# Mutations in a minibinder against a DUF2441 domain-containing protein

Target, a DUF2441 domain-containing protein from Bacillaceae: MLLKTFLLLGEEGITDVKKSFSFQTRCMTKLYERVFDKKYKTVDCRQLNFHCGNYPEIKLLECFDGFCQVLVPYNVEEFLKYPDNKKKVEILELLKNSLDFVIREKNWDPDPFQEAYERVKELNYINEFIWDKPKFSPNRKYKAEVICNHDLYDFTLKIVIKDRNGKILHEKEIVSTEPDELIYDRFLGHLQWISDDEIALYEKYSKRYVPVKLSEVL

Starting binder, 94 residues: SWFSFLLELIDKGIESFEKYVAKLEKKNPDKKAEAKEALKMLKEAKKILSKLFDDDDDDEYDPDDVDKDLAKNENELWDALFIIRKYLFGARSD

A model of the two together, with the target as the first chain:
């Protein structure tokens, strides 16, 4: 089965603490997933759940149906007090150290994990991506893109309009929401030119869309 | 709607784990107990989400109502999403 998902889960404190840890860590675990080997085969693991909390030692529990649960000693409340500039680095290091343990226990090839770790650093801890594909206007004068940024405290998406040379002509932020894909996926529908003057982003599970009219913004 | 998508995802998970429990041999009691616990948690998540979205008669959700429901029921919604995270595969890969 293919290993695809790496989660850090807060298992200490009240609900708000657990939620804050899960939201704030997702930006870097999701970035790690995006740069990780898409073809990494394992015998028994599709998803690693790292339960971070007041545990005496790191422990790999038995895998079930491709889910592997791992107990990780970690001070979740202290993480939440870190400055923002240190949180992203700390998330990657926590994930790295937790994965190093699993790699040893399962005798996995460490190279794809090290490559993903290095790639997150090369990207300077920025989880920014283009949603789907850029779209040319019918007259081919303009190109529209949906640019997403998955950060510690929010997920934002914006429509970016460029000329044929790639010069940015306009940007419009459409959404700022919780930094978790189970929540923000609903905004990631299709991008479509209505005419030479109008581009729209549709929601995924509803008929709603956000238009941008070039005559109003250029 | 988005709630309908989350409920469908949970229903798929419940069906998958029910089939898995039915296939487990009696000589694998630990795996069977774990599968039953996962199934119990998914059913609890379904109950939470169904309670949050109890207007089955509406053809479309109102975005303003969704935002109000999220603000009022954030912790309950998060509890259900947390269970979905732990036990369901195939949440978007791209």
């Amino acid at each position: 089965m293919l290993l695809k998902t790496f989660l850090l889960l807060g298992e200490e404190g009240i609900t708000d603490v657990k939620k804050s840890f899960s939201f704030q860590t997702r930006c870097m675990t999701k970035l790690y997933e995006r740069v990780f080997d898409k073809k990494y085969k394992t015998v028994d693991c599709r998803q690693l759940n790292f339960h971070c909390g007041n545990y005496p030692e790191i422990k790999l529990l038995e895998c079930f149906d491709g889910f592997c649960q791992v107990l990780v000693p970690y001070n979740v409340e202290e993480f939440l007090k870190y400055p923002d500039n240190k949180k992203k680095v700390e998330i990657l290091e926590l994930l790295k150290n937790s994965l190093d343990f699993v790699i040893r226990e399962k005798n996995w090839d460490p190279d794809p994990f090290q490559e993903a770790y290095e790639r997150v650093k090369e990207l300077n801890y920025i989880n920014e991506f283009i949603w789907d594909k850029p779209k040319f206007s019918p007259n081919r004068k303009y190109k529209a893109e949906v640019i997403c940024n998955h950060d510690l405290y929010d997920f934002t998406l914006k429509i970016v309009i460029k000329d044929r040379n790639g010069k940015i002509l306009h940007e419009k932020e459409i959404v700022s929401t919780e930094p978790d894909e189970l929540i923000y996926d609903r905004f990631l529908g299709h991008l479509q030119w209505i005419s030479d003057d109008e581009i729209a982003l549709y929601e995924k599970y509803s008929k709603r869309y956000v238009p941008v009219k070039l005559s109003e913004v250029l | 709607s988005w709630f309908s998508f989350l409920l469908e995802l949970i229903d798929k998970g419940i069906e998958s784990f029910e089939k898995y429990v039915a296939k487990l041999e009696k000589k694998n009691p630990d795996k069977k107990a774990e599968a039953k616990e996962a199934l119990k948690m998914l059913k609890e998540a379904k109950k939470i989400l169904s309670k949050l979205f109890d207007d089955d008669d509406d053809d479309e959700y109102d975005p303003d109502d969704v935002d109000k429901d999220l603000a009022k029921n954030e912790n309950e919604l998060w509890d259900a999403l947390f269970i979905i995270r732990k036990y369901l595969f195939g949440a978007r890969s791209d």

The site spanned a strand surface on the target (Leu7, Leu9, Gln47, Asn49, His51, Phe67), helical stretches around Lys19 and Leu182, and loops carrying Phe64 and Tyr205. The binder met it mainly with helices 1 and 3. All structures and binding changes here were computed, and none was checked by experiment. Each variant carried one mutation made on the parent, meaning the best design up to that point.

## Variant 1: Trp2→Asp

The predicted verdict on Trp2→Asp was weaker binding. In binder helix 1, Trp2 had lain against target Arg186 and Tyr205 and hydrogen-bonded to the backbone of Leu182. Aspartate formed a salt bridge with Arg186 but gave up the other interactions, and binder Ile84 also lost touch with target Leu182. An exposed charge pair apparently could not replace a large ring that both covered surface and donated a hydrogen bond.

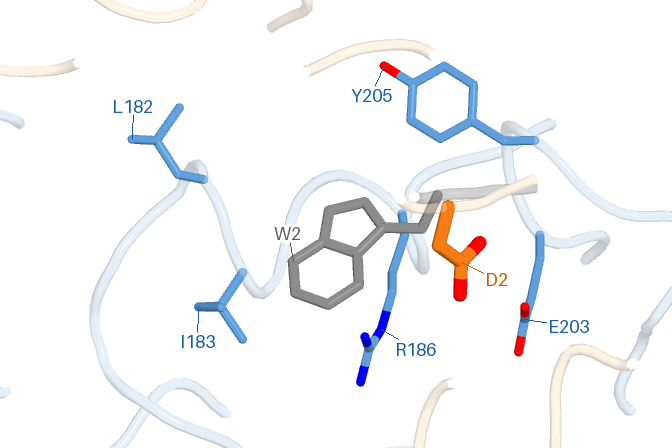
Trp2→Asp beside target Leu182, Arg186 and Tyr205, with the old side chain in gray, the new one in orange and target residues in blue. Throughout, dashed lines are the polar contacts of just the one model drawn; only those that persist from model to model count as bonds in the text.

## Variant 2: Lys86→Val

With Lys86→Val, the binder was predicted to grip the target about as tightly as the parent did. This helix 3 position lost its contact with target Leu9 but still rested on His51 and kept its backbone hydrogen bond to Asn49. That bond needs no particular side chain, which may explain the tolerance.

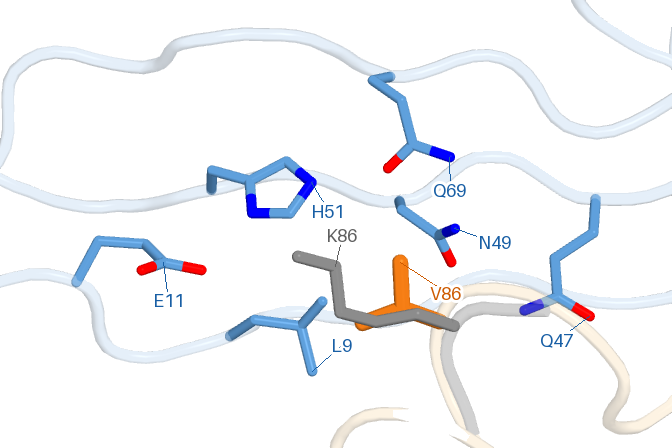
Lys86→Val with target Leu9, Asn49 and His51.

## Variant 3: Phe89→Thr

The computed effect of Phe89→Thr on target engagement was negligible. Phe89, in the binder's C-terminal loop, had leaned on target Arg46 and Phe67, whereas threonine only grazed Thr5, Gln47 and Phe67. The ring's contacts seem to have contributed little.

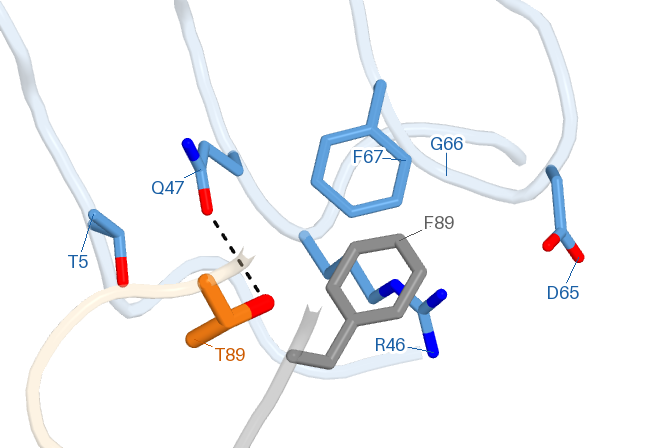
Phe89→Thr with target Thr5, Arg46, Gln47 and Phe67.

## Variant 4: Arg92→Tyr

Predicted binding was preserved under Arg92→Tyr. In the same binder loop, Arg92 had made a backbone hydrogen bond to target Lys30 while sitting near the like charge of Lys204. Tyrosine dropped both and settled against target Leu182, so the losses and gains may have cancelled.

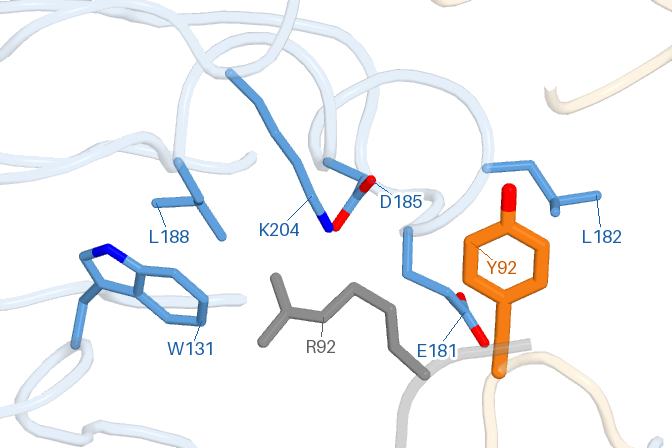
Arg92→Tyr with target Glu181, Leu182 and Lys204.

## Variant 5: Ile84→Leu

Ile84→Leu left modelled binding level with the parent. Ile84, in binder helix 3, had rested on target Leu182. Leucine, branched differently, scarcely reached it, but binder Leu88 picked up a contact there and perhaps compensated.

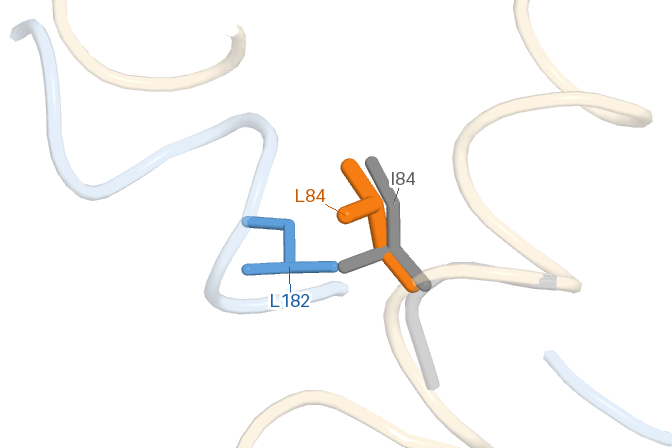
Ile84→Leu next to target Leu182.

## Variant 6: Glu74→Lys

Glu74→Lys likely left complex formation unaffected, according to the prediction. Reversing this helix 3 charge removed a salt bridge with target Lys19, and the new lysine only brushed target Glu178. The bridge appeared dispensable, as solvent-exposed ones often are.

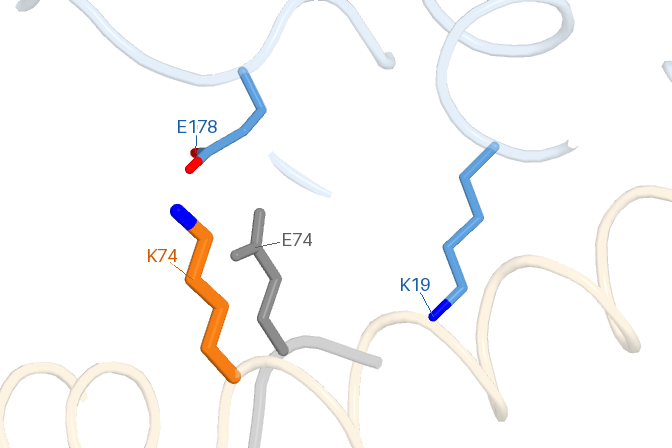
Glu74→Lys with target Lys19 and Glu178.

## Variant 7: Phe82→His

For Phe82→His, the computed verdict was improved binding. Phe82, in binder helix 3, had made only glancing contact with target Leu9, Gly10, Glu11 and Ser22. Histidine sat against Leu9 and hydrogen-bonded to Glu11, suggesting that a smaller, polar ring better suited this partly greasy, partly acidic spot.

Binder Asn75 also gained hydrogen bonds to target Asp16 and Lys19, and binder Tyr61 reached target Tyr205, although binder Arg85 and Lys86 each lost some packing. This variant became the parent.

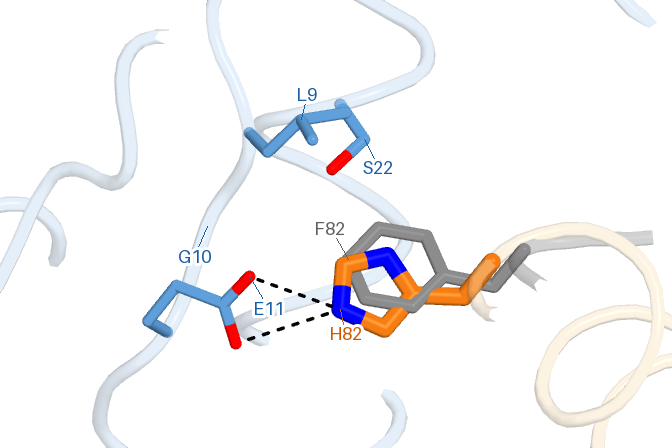
Phe82→His with target Leu9, Gly10, Glu11 and Ser22.

## Variant 8: Leu81→Phe

Once Leu81→Phe was made, the binder was expected to hold the target more loosely than the parent did. Leu81, in helix 3, had nestled against target Leu182 and Ile183. Phenylalanine kept these and added Phe23 and Asp180, but the binder's pose shifted. Binder Trp2 lost its hydrogen bond to target Leu182 and its contact with Tyr205, and binder Phe17 left target Phe64. The ring was probably too bulky to fit without displacing contacts elsewhere.

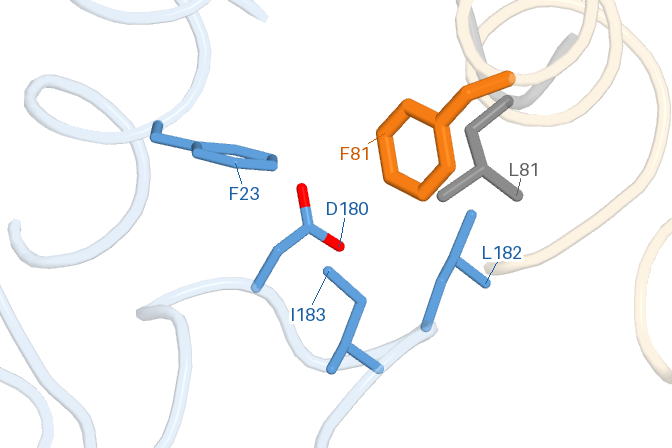
Leu81→Phe with target Phe23, Asp180, Leu182 and Ile183.

## Variant 9: Glu74→Lys

On the His82 parent, Glu74→Lys gave predicted target engagement comparable to that of glutamate. Binder Glu74 had bridged to target Lys19 while lying near the like-charged Glu178, and lysine bridged to Glu178 instead. With opposite target charges on either side, this position seemed able to take either sign.

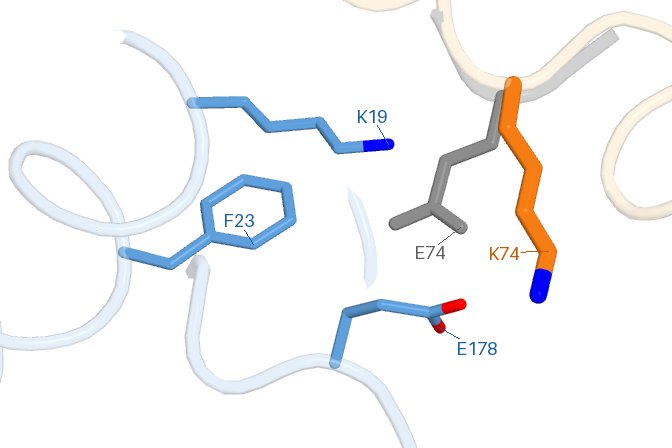
Glu74→Lys with target Lys19, Phe23 and Glu178.

## Variant 10: Leu88→Ser

Binding under Leu88→Ser was predicted to improve. Both side chains at this binder loop position merely skimmed target Phe67, so local contacts did not explain the gain. In binder helix 1, Ser16 gained a hydrogen bond to target Asp65, Phe17 met target Phe67, and Tyr20 met Asp65. Binder Lys31 lost its salt bridge to target Glu62, and binder Lys86 its backbone bond to target Gln69. The smaller residue may have let helix 1 settle differently. Ser88 was carried forward with His82.

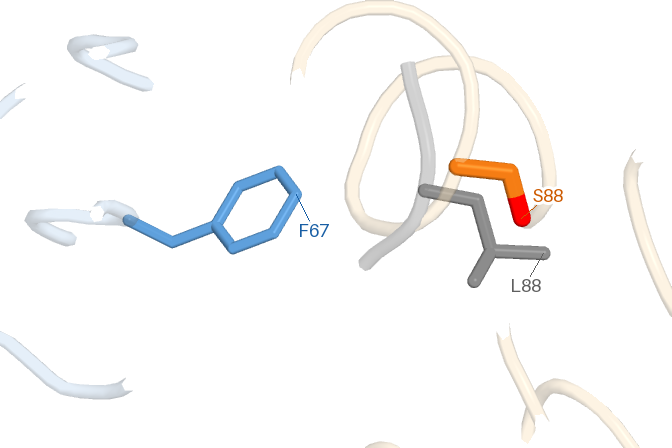
Leu88→Ser near target Phe67.

## Variant 11: Ala91→Ile

Ala91→Ile held computed binding steady against the parent. Ala91, in the binder's C-terminal loop, had no lasting target contact, while isoleucine reached target Phe67. Salt bridges appeared from binder Lys31 to target Glu62 and from binder Asp94 to target Arg46, and binder Tyr20 left target Asp65. The extra hydrophobic contact brought no evident net benefit, and Ala91 stayed.

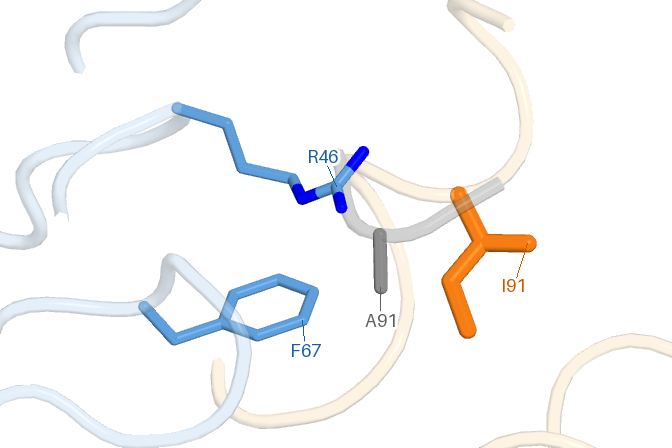
Ala91→Ile with target Arg46 and Phe67.

## Variant 12: Phe89→Leu

In the prediction, Phe89→Leu neither favored nor disfavored complex formation. In this parent, binder Phe89 only brushed target Gln47, and leucine found a contact with target Leu7. Together with the threonine result, this suggested that the position did not depend on an aromatic ring.

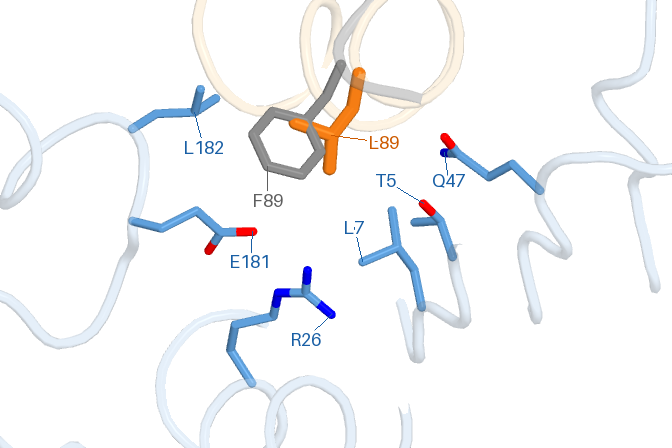
Phe89→Leu with target Thr5, Leu7 and Gln47.

## Variant 13: Tyr20→Arg

The modelled verdict on Tyr20→Arg was stronger binding. Tyr20, in binder helix 1, had lain against target Phe64 and Asp65, and arginine kept only Phe64. Binder Lys86 regained its backbone hydrogen bond to target Gln69 but left Leu9, and binder Phe17 left target Phe67.

Arginine can lie along an aromatic ring, and its charge may suit a target loop bearing Glu62 and Asp65. It formed no salt bridge in this model, however, so that explanation is tentative. Arg20 joined His82 and Ser88 in the parent.

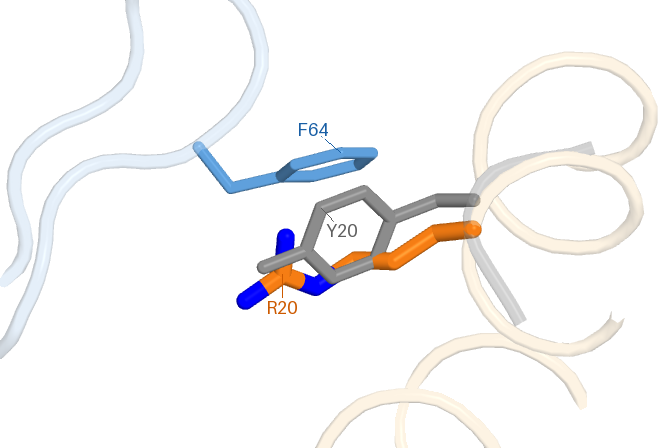
Tyr20→Arg at target Phe64, with the old binder laid onto the new pose.

## Variant 14: Leu81→Phe

With Leu81→Phe made on the Arg20 parent, the binder was predicted to grip the target far more loosely. The ring again added target Phe23 and Asp180 to the Leu182 and Ile183 contacts, and the pose again moved. Binder Trp2 lost its hydrogen bond to target Leu182, and both Trp2 and binder Tyr61 came away from target Tyr205. New contacts, including a salt bridge from binder Arg20 to target Asp65, did not make up the deficit. The repeated pattern pointed to a size limit at position 81.

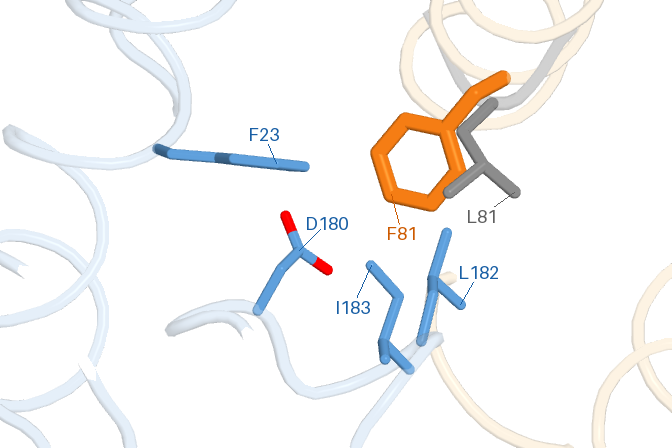
Leu81→Phe among target Phe23, Asp180, Leu182 and Ile183.

## Variant 15: Glu74→Lys

The predicted effect of Glu74→Lys on this parent was again minimal. Binder Glu74 had touched target Lys19 and Glu178, attracted by the first and presumably repelled by the second. Lysine made only faint contact with either, and giving up an attraction along with a repulsion may have evened out.

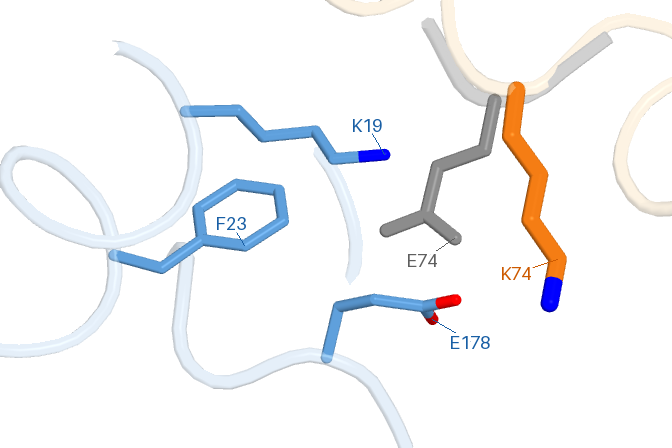
Glu74→Lys near target Lys19, Phe23 and Glu178.

## Variant 16: Asp94→Glu

Computed binding was maintained under Asp94→Glu. At the binder's C-terminus, aspartate had formed a salt bridge with target Lys4, which the longer glutamate hardly reached. Elsewhere, binder Arg20 bridged to target Glu62 and binder Arg85 met target Leu9. The terminal bridge was either minor or offset by these gains, and Asp94 stayed.

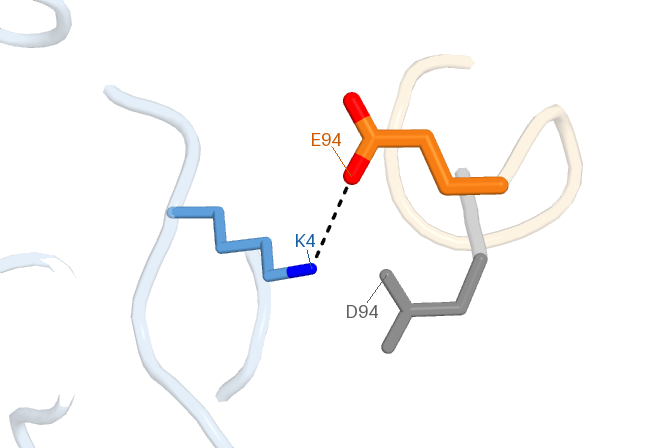
Asp94→Glu near target Lys4.

## The final design

The best design came from variant 13 and combined Phe82→His, Leu88→Ser and Tyr20→Arg. It was predicted to bind far better than the starting binder, with a confidently modelled interface.

Final binder: SWFSFLLELIDKGIESFEKRVAKLEKKNPDKKAEAKEALKMLKEAKKILSKLFDDDDDDEYDPDDVDKDLAKNENELWDALHIIRKYSFGARSD

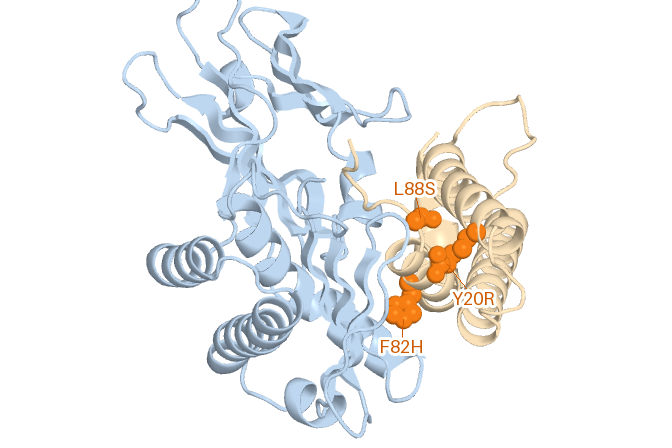
The whole final complex, with the target in pale blue, the binder in pale orange and the side chains that differ from the start as orange spheres.

## What this target wants from a binder

The predictions favored keeping two hydrophobic anchors around target Leu182 and Ile183. Binder position 2 did best with tryptophan, which hydrogen-bonded to the target backbone and reached Arg186 and Tyr205, and position 81 did best with a leucine-sized side chain. Aspartate at 2 and phenylalanine at 81 are the choices to avoid, and the latter showed that extra local contact can cost more elsewhere.

The predictions also favored a polar ring at binder position 82, against target Leu9 and Glu11, and arginine at 20, against target Phe64. Small, polar serine was preferred at 88, probably for indirect reasons.

Binder Trp78 covered the target helix around Lys19 and Phe23, Arg85 paired with target Asp180 and Glu181, and Asp64 and Asp67 paired with target Arg208. These were never mutated, so the case for keeping them rests on the modelled contacts alone. The substitutions tried at binder positions 74, 84, 86, 89, 91, 92 and 94 left predicted binding about the same, suggesting that rearranging peripheral charges or adding hydrophobic contacts in the C-terminal loop offers little.